Student: Which surface of the target does this binder cover? The target is the hydrogenase maturation factor HypA from Blastopirellula: MHERSLAQALLNQIAEIANAHPASKVVVIRISIGLFSGVEPELFRMALETMVPDSPYHDAKIEMGVVEIEAHCPQCDHRFPVKAFSFTCPRCGGQDTSVVQGEDLVLESLVLEEEASCPTTT

The starting design is a 70-residue minibinder: QLPLDPSQYEWRMVLLGYREVSEPYIDAEGRRRREIPLKARTRIVPLNPEDWEKMTAGQKHALLEALRAQ

Backbone model:
């Protein structure tokens, strides 16, 4: 799986944003990981924990959430949680369902902290 | 006919939205902060983008398992 490559791409994207805000530092990184994204949340967490200490963001808090899989049955117009990758509608037994939540790993947001003004000498 | 050949797909980080920066706020410790919503998503990038949208959830699951095996 490419969790390390995705973690590096995430850090590269963060760097592009941080470079656009040079008077600020990244203090929180908010991520969501969909269970149908093809990314294992714990492997991704481990990859970031290995890589972040050697990055400019070693002091930032990483907030990582897991997004459950939900699907929609067009036959019943029913949205349901997917268990064990069973995409069968629990109401009608239809298998022609589509996933409507949980398909992505998302860099949701960054929190920047503005650098303090020049220290006063008194 | 939908392609299930994993070589026709790859993982890619795609920035989908980078629209607004929040107003600055002062946290409980007096630090001036702001939040930048990014909405950057990882995507499977097929050679034919319509192929992903045509797949059933079961077909998508089989593809994701095949990509993990690589």
């Amino acid at each position: 799986m490419h969790e390390r490559s995705l973690a590096q791409a995430l850090l590269n994207q963060i760097a592009e944003i941080a470079n656009a805000h040079p008077a600020s530092k990244v203090v929180v990184i908010r991520i969501s990981i969909g269970l149908f994204s093809g990314v294992e949340p714990e492997l991704f967490r481990m990859a970031l924990e290995t890589m972040v200490p050697d990055s400019p963001y070693h002091d930032a808090k990483i907030e990582m959430g897991v997004v459950e899989i939900e699907a929609h049955c067009p036959q019943c117009d029913h949205r349901f949680p997917v268990k064990a990758f069973s995409f069968t509608c629990p109401r009608c037994g239809g298998q022609d369902t589509s996933v409507v939540q949980g398909e992505d790993l998302v860099l949701e947001s960054l929190v920047l902290e503005e650098e303090a003004s020049c220290p006063t000498t008194t | 006919q939908l392609p299930l050949d994993p070589s026709q797909y790859e993982w890619r980080m795609v920035l989908l939205g980078y629209r607004e920066v929040s107003e600055p706020y002062i946290d409980a410790e007096g630090r001036r902060r702001r939040e930048i919503p990014l909405k950057a998503r990882t995507r499977i990038v097929p050679l034919n983008p319509e192929d992903w949208e045509k797949m059933t959830a079961g077909q998508k699951h089989a593809l994701l398992e095949a990509l993990r095996a690589q």

Tutor: It lies along the target's strand from D104 to E114, pairing backbone to backbone, and reaches the neighbouring helix around L6, L10 and I17. The binder's second helix covers the target's F36, F85 and F87. All the structures and binding effects here come from computation, not measurement.

Student: Can you tell me whether mutating the binder with R33L/E35L/I36K/K60W improves or worsens predicted binding?

Tutor: It worsens it, so the starting design remains the running best. The binder's R33, E35 and K60 originally form salt bridges with the target's E113, R30 and E103, while I36 rests against the target's H21 and L112. The variant removes those charges and puts a new one at a hydrophobic contact. It has no reliable modelled pose, and no single mutation can be blamed.

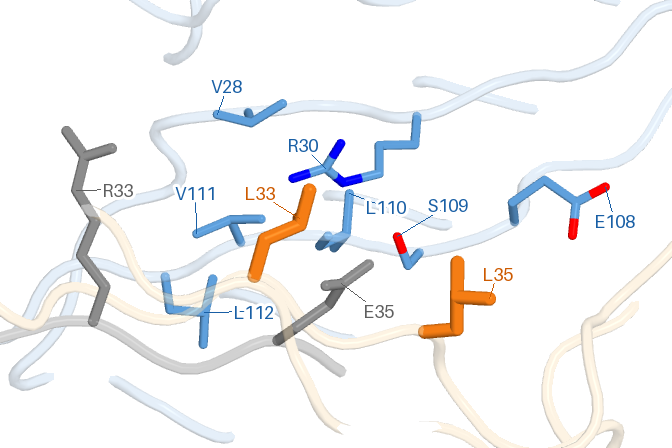
R33L and E35L, laid onto the earlier design's pose near target R30 and V111, with old side chains gray, new ones orange and target residues blue. Dashes in these pictures mark polar contacts in a single prediction; a bond that most other predictions lack is treated as absent in the text.

Student: What's T42Y/A57V likely to do to binding?

Tutor: Likely enhance it, and this becomes the running best. On the binder's fourth strand, Y42 keeps the backbone hydrogen bond to the target's L105 and reaches L10 as well as L6. On the second helix, V57 adds the target's F36 to its contact with F87. Both plausibly bury more hydrophobic surface, though their contributions can't be separated.

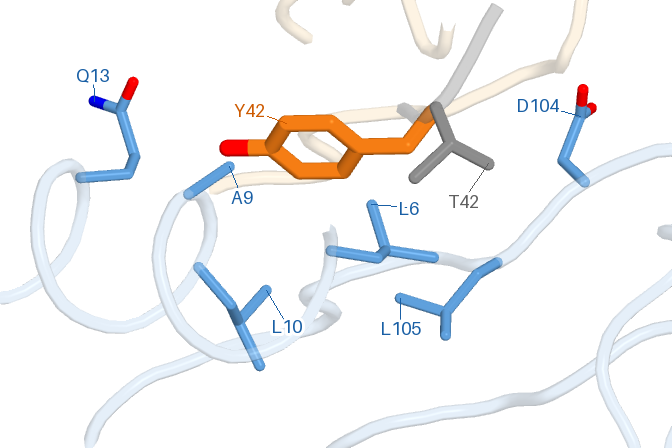
T42Y beside target L6, L10 and L105.

Student: Does K39N compromise predicted binding relative to the running best?

Tutor: No, it roughly matches it, and the running best stands. This strand position loses its salt bridge to the target's E108 but keeps its backbone hydrogen bonds to L107 and E108. The charge appears dispensable.

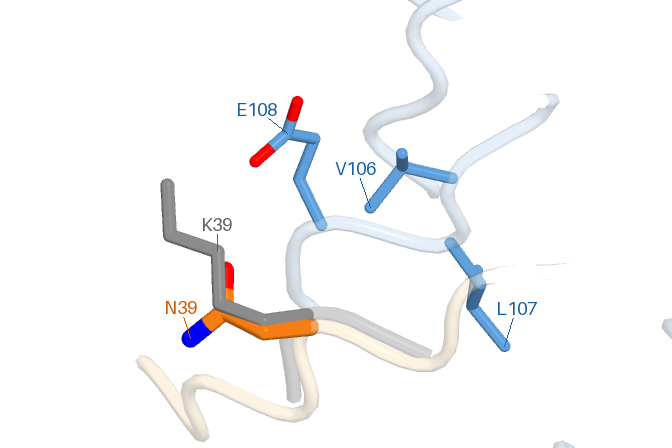
K39N beside target V106, L107 and E108.

Student: Is binding expected to be preserved in the Y18R variant?

Tutor: Yes, essentially preserved, though the mutation isn't adopted here. In this design neither tyrosine nor arginine holds a steady contact with the target from that loop position, which may be why little changes.

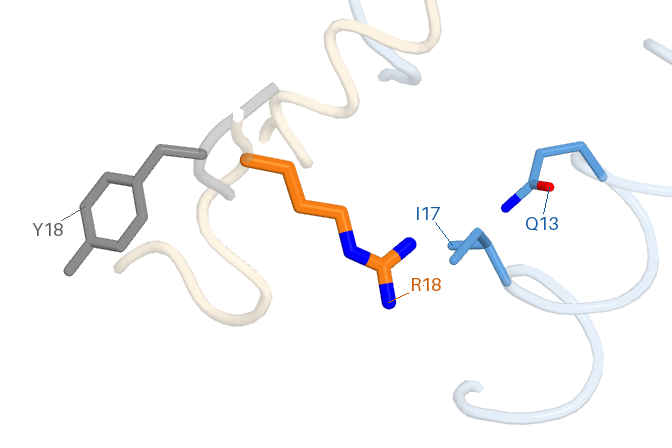
Y18R near target Q13 and I17.

Student: How should the R32L variant be ranked against the running best in predicted binding?

Tutor: About level, so arginine stays. Leucine on this third strand still touches the target's E114 and hydrogen-bonds to its backbone. The salt bridge it gives up seems to contribute little.

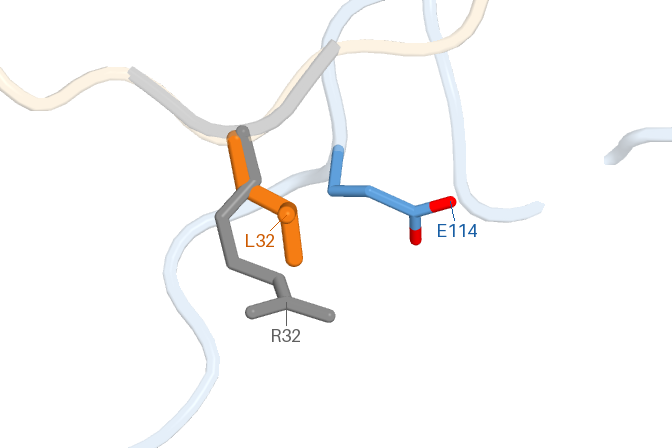
R32L beside target E114.

Student: I need a predicted binder at least as good as the running best. Does R41Y clear that bar?

Tutor: No, it falls short and is dropped. Tyrosine still lies against the target's D104 and V106, but cannot replace arginine's salt bridge to D104. A backbone hydrogen bond from the binder's K39 to the target's E108 also disappears. This charge pair may help hold the strands together.

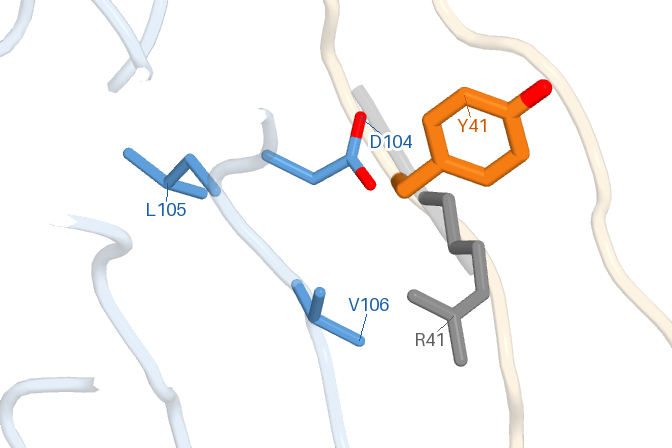
R41Y beside target D104 and V106.

Student: Does L38Y improve or worsen predicted binding?

Tutor: It worsens it, so leucine stays. From the loop between the binder's third and fourth strands, L38 nestles among the target's I17, L107 and L110. Tyrosine retains only I17 of these, suggesting that its long, polar-tipped ring fits this hydrophobic patch poorly.

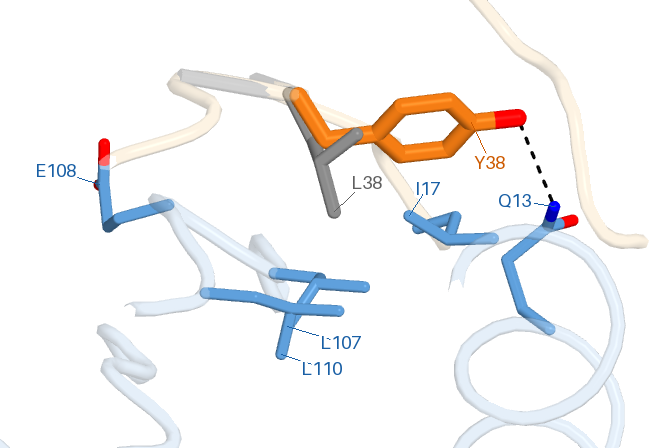
L38Y among target I17, L107 and L110.

Student: What's L38F likely to do?

Tutor: Likely diminish binding, and leucine stays again. Phenylalanine touches the target's Q13, I17 and L107 but misses L110, and the binder's K39 loses its backbone hydrogen bond to L107. Since both rings lose L110, shape seems a likelier problem than tyrosine's hydroxyl alone.

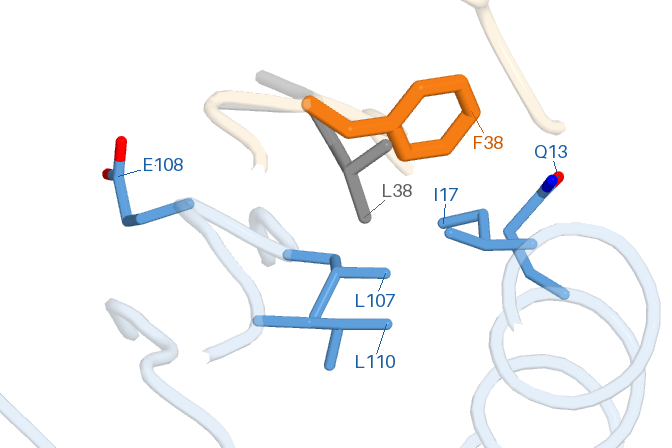
L38F among target Q13, I17, L107 and L110.

Student: Does M13T/R32Y/P37R/K39N compromise predicted binding?

Tutor: No, it's an improvement, and all four mutations enter the running best. On the first strand, M13 only grazed the target's Q13, whereas T13 meets L6. The binder's Y32 and N39 give up salt bridges to the target's E114 and E108 but keep their backbone pairing, and R37 makes as little contact as proline did. Elsewhere, the binder's I36 gains the target's I17, and V57 gains T97. K39N alone was neutral, and the source of the gain is unresolved.

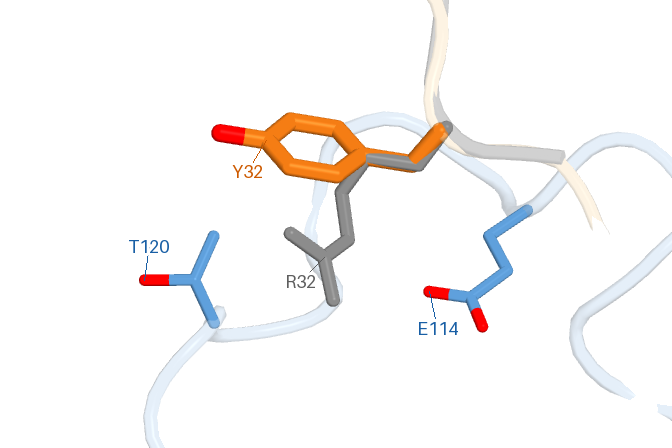
R32Y near target E114 and T120.

Student: Is binding expected to be preserved with R34K/E35Q/N39A/R43Y?

Tutor: No, it's greatly reduced, and none of these is kept. The binder's K34 retains a salt bridge to the target's E114, and A39 retains the backbone pairing. But Q35 trades its salt bridge with the target's R30 for a hydrogen bond and loses S109 as a hydrogen-bond partner. Y43 abandons arginine's salt bridges to the target's E103 and D104. Lost charge pairing is a plausible cause, though no mutation is isolated.

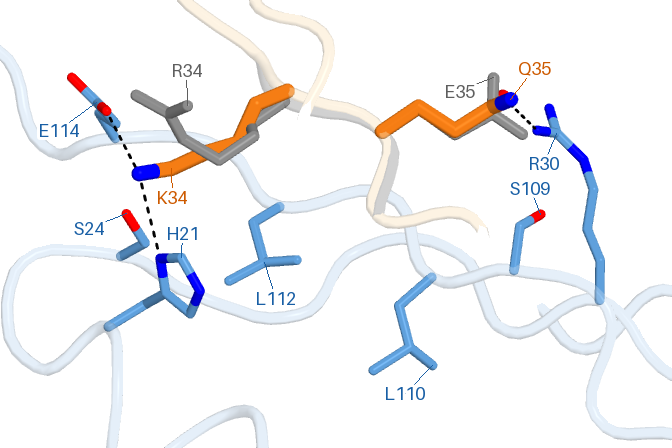
R34K and E35Q near target H21, R30, S109 and E114.

Student: Where does K60M rank against the running best in predicted binding?

Tutor: Below it, so lysine stays. Both side chains lean on the target's F36 from the second helix, while the binder's V57 loses T97 in the variant. The contacts don't clearly explain the decline.

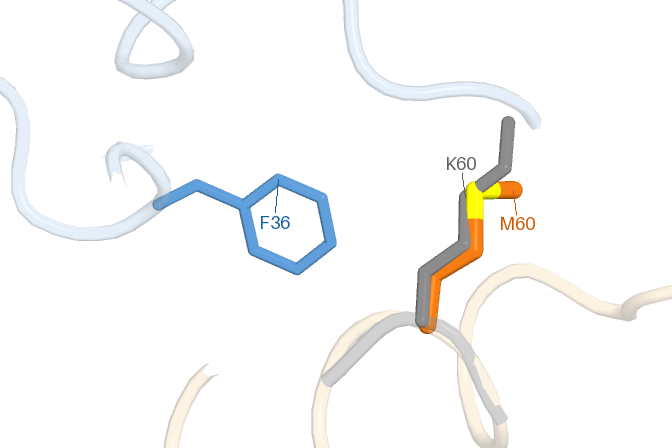
K60M beside target F36.

Student: Is Y18R, made on the current running best, predicted to be at least as good as that design?

Tutor: Yes, it surpasses it and takes its place. Here the binder's Y18 touches the target's Q13, and arginine adds a hydrogen bond to Q13 and a salt bridge to E16. The same mutation was neutral earlier, so the intervening changes may have put this loop within reach of the polar side of the helix.

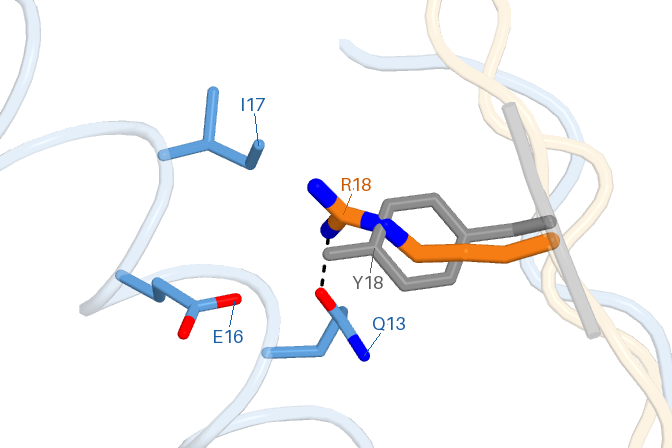
Y18R beside target Q13, E16 and I17.

Student: Can you tell me whether Y32W improves or worsens predicted binding?

Tutor: It worsens it, and tyrosine stays. Tryptophan keeps the backbone hydrogen bond to the target's E114 and adds contact with that residue, while the binder's W11 loses the target's H2. These small shifts offer no clear explanation.

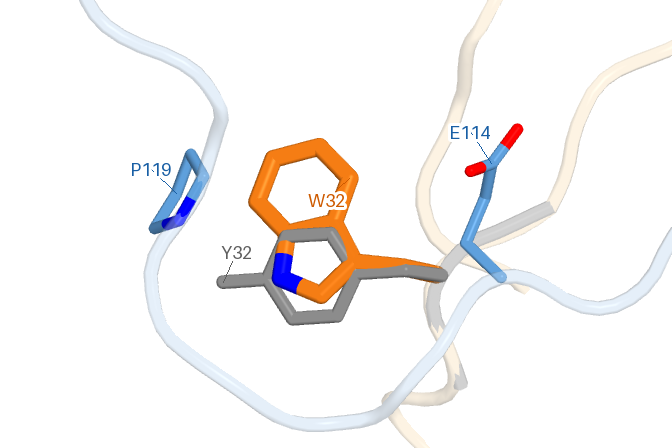
Y32W near target E114 and P119.

Student: What's L15Y likely to do to binding?

Tutor: Likely enhance it, making this the running best. Leucine on the first strand scarcely reaches the target's Q13, whereas tyrosine lies against it and forms a hydrogen bond. A longer side chain with a polar tip seems to suit that exposed amide. The binder's N39 also gains a hydrogen bond to the target's E108, and I44 gains contact with L6.

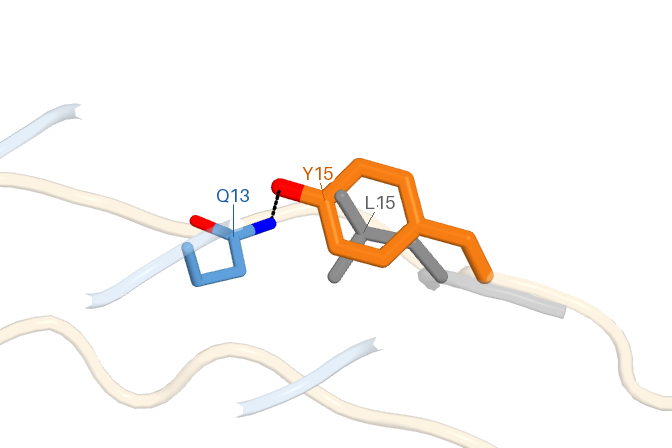
L15Y beside target Q13.

Student: Does Y25F/R31Q/I36M/R37Q compromise predicted binding?

Tutor: Yes, severely, so the running best stands. The binder's Q31 loses the salt bridge to the target's E113, and M36 contacts I17 and H21 where isoleucine contacted H21 and L112. Positions 25 and 37 remain marginal. The binder's Y15 and R18 also lose their polar bonds to the target's helix, so the damage may be spread widely.

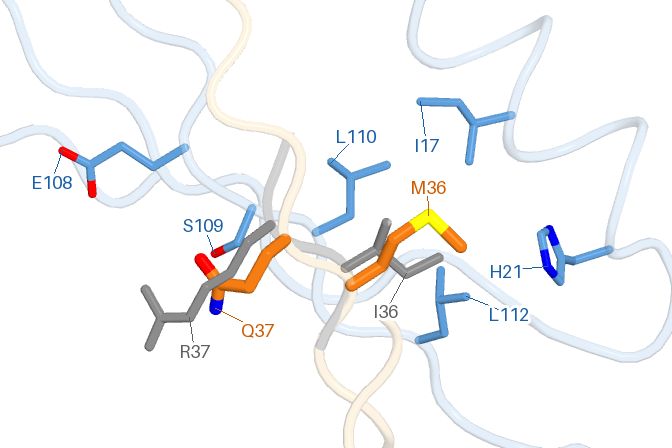
I36M and R37Q near target I17, H21, E108 and L112.

Student: Is predicted binding preserved with I36T/L38K/A40V/I44V?

Tutor: No, it's sharply reduced, and the variant is set aside. The binder's T36 loses the target's H21 and L112, K38 leaves the patch formed by I17, L107 and L110, and V44 loses H2 and L6. V40 gains contact with the target's Q13 and L107, apparently too little to compensate. Stripping away hydrophobic contact probably hurts, though each mutation's share is unknown.

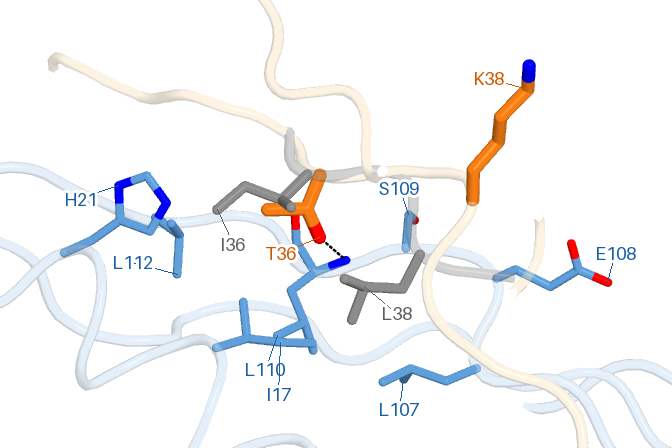
I36T and L38K near target I17, H21, L107, L110 and L112.

Student: How should R41Q be ranked against the running best in predicted binding?

Tutor: Far below it, so arginine stays. Glutamine touches the target's D104 and V106 but forms no salt bridge, and the binder's Y15 and N39 lose hydrogen bonds to the target's Q13 and E108. With tyrosine also ranking lower here, the positive charge looks important.

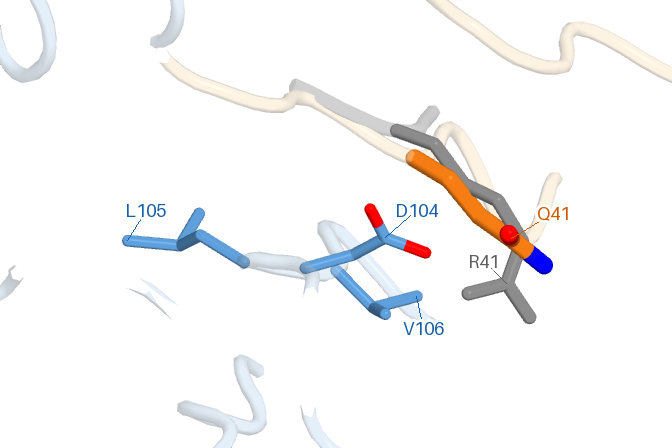
R41Q beside target D104 and V106.

Student: I need predicted binding at least as good as the running best's. Does Y32W/Y42H clear that bar?

Tutor: No, it falls far short, and neither mutation is kept. The binder's H42 retains hydrogen bonds to the target's Q13 and the backbone of L105, but loses tyrosine's contacts with L6, A9 and L10. The binder's Y15 and R18 lose their polar bonds to that helix too. W32 again touches the target's E114. It caused a smaller decline alone on an earlier design, which suggests that histidine adds to the harm.

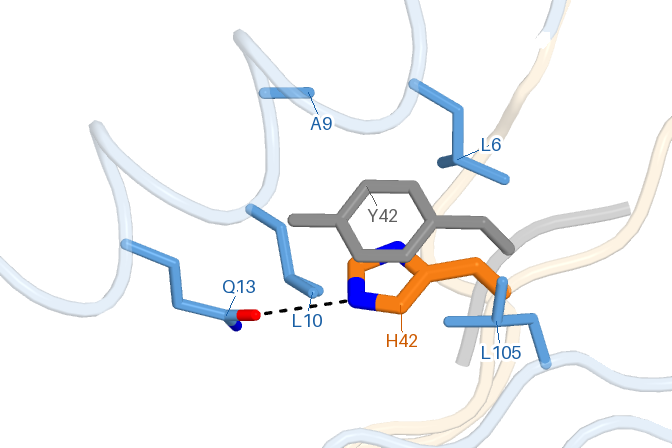
Y42H beside target L6, A9, L10, Q13 and L105.

Student: Which design comes out best overall?

Tutor: The one carrying M13T/L15Y/Y18R/R32Y/P37R/K39N/T42Y/A57V. It is predicted to bind far better than the starting design, with a confidently modelled interface. Its sequence is: QLPLDPSQYEWRTVYLGRREVSEPYIDAEGRYRREIRLNARYRIVPLNPEDWEKMTVGQKHALLEALRAQ

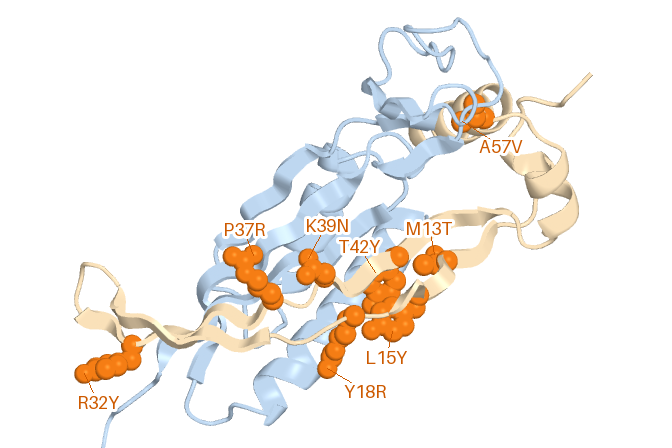
The final complex, with the target pale blue, the binder pale orange and side chains that differ from the start as orange spheres.

Student: So what does this target want from a binder?

Tutor: The predictions favor backbone pairing along the target's L105 to E114, backed by well-fitted hydrophobic side chains. That means leucine at binder position 38 against the target's I17, L107 and L110, and probably isoleucine at 36 and tyrosine at 42. The binder's V57, K60, H61 and L64 cover the aromatic patch around the target's F36.

Among charges, arginine at 41 facing the target's D104 has the clearest support. The binder's R31, R33, E35 and R43 also look worth keeping, though they change only in combinations, while the salt bridges from 32 and 39 appear optional. Tyrosine at 15 and, in the right background, arginine at 18 are favored for reaching the target's Q13 and E16.

The predictions argue against aromatic rings at 38, neutral replacements at 41, tryptophan at 32 and methionine at 60, and more tentatively against polar side chains at 36 and 38 or histidine at 42.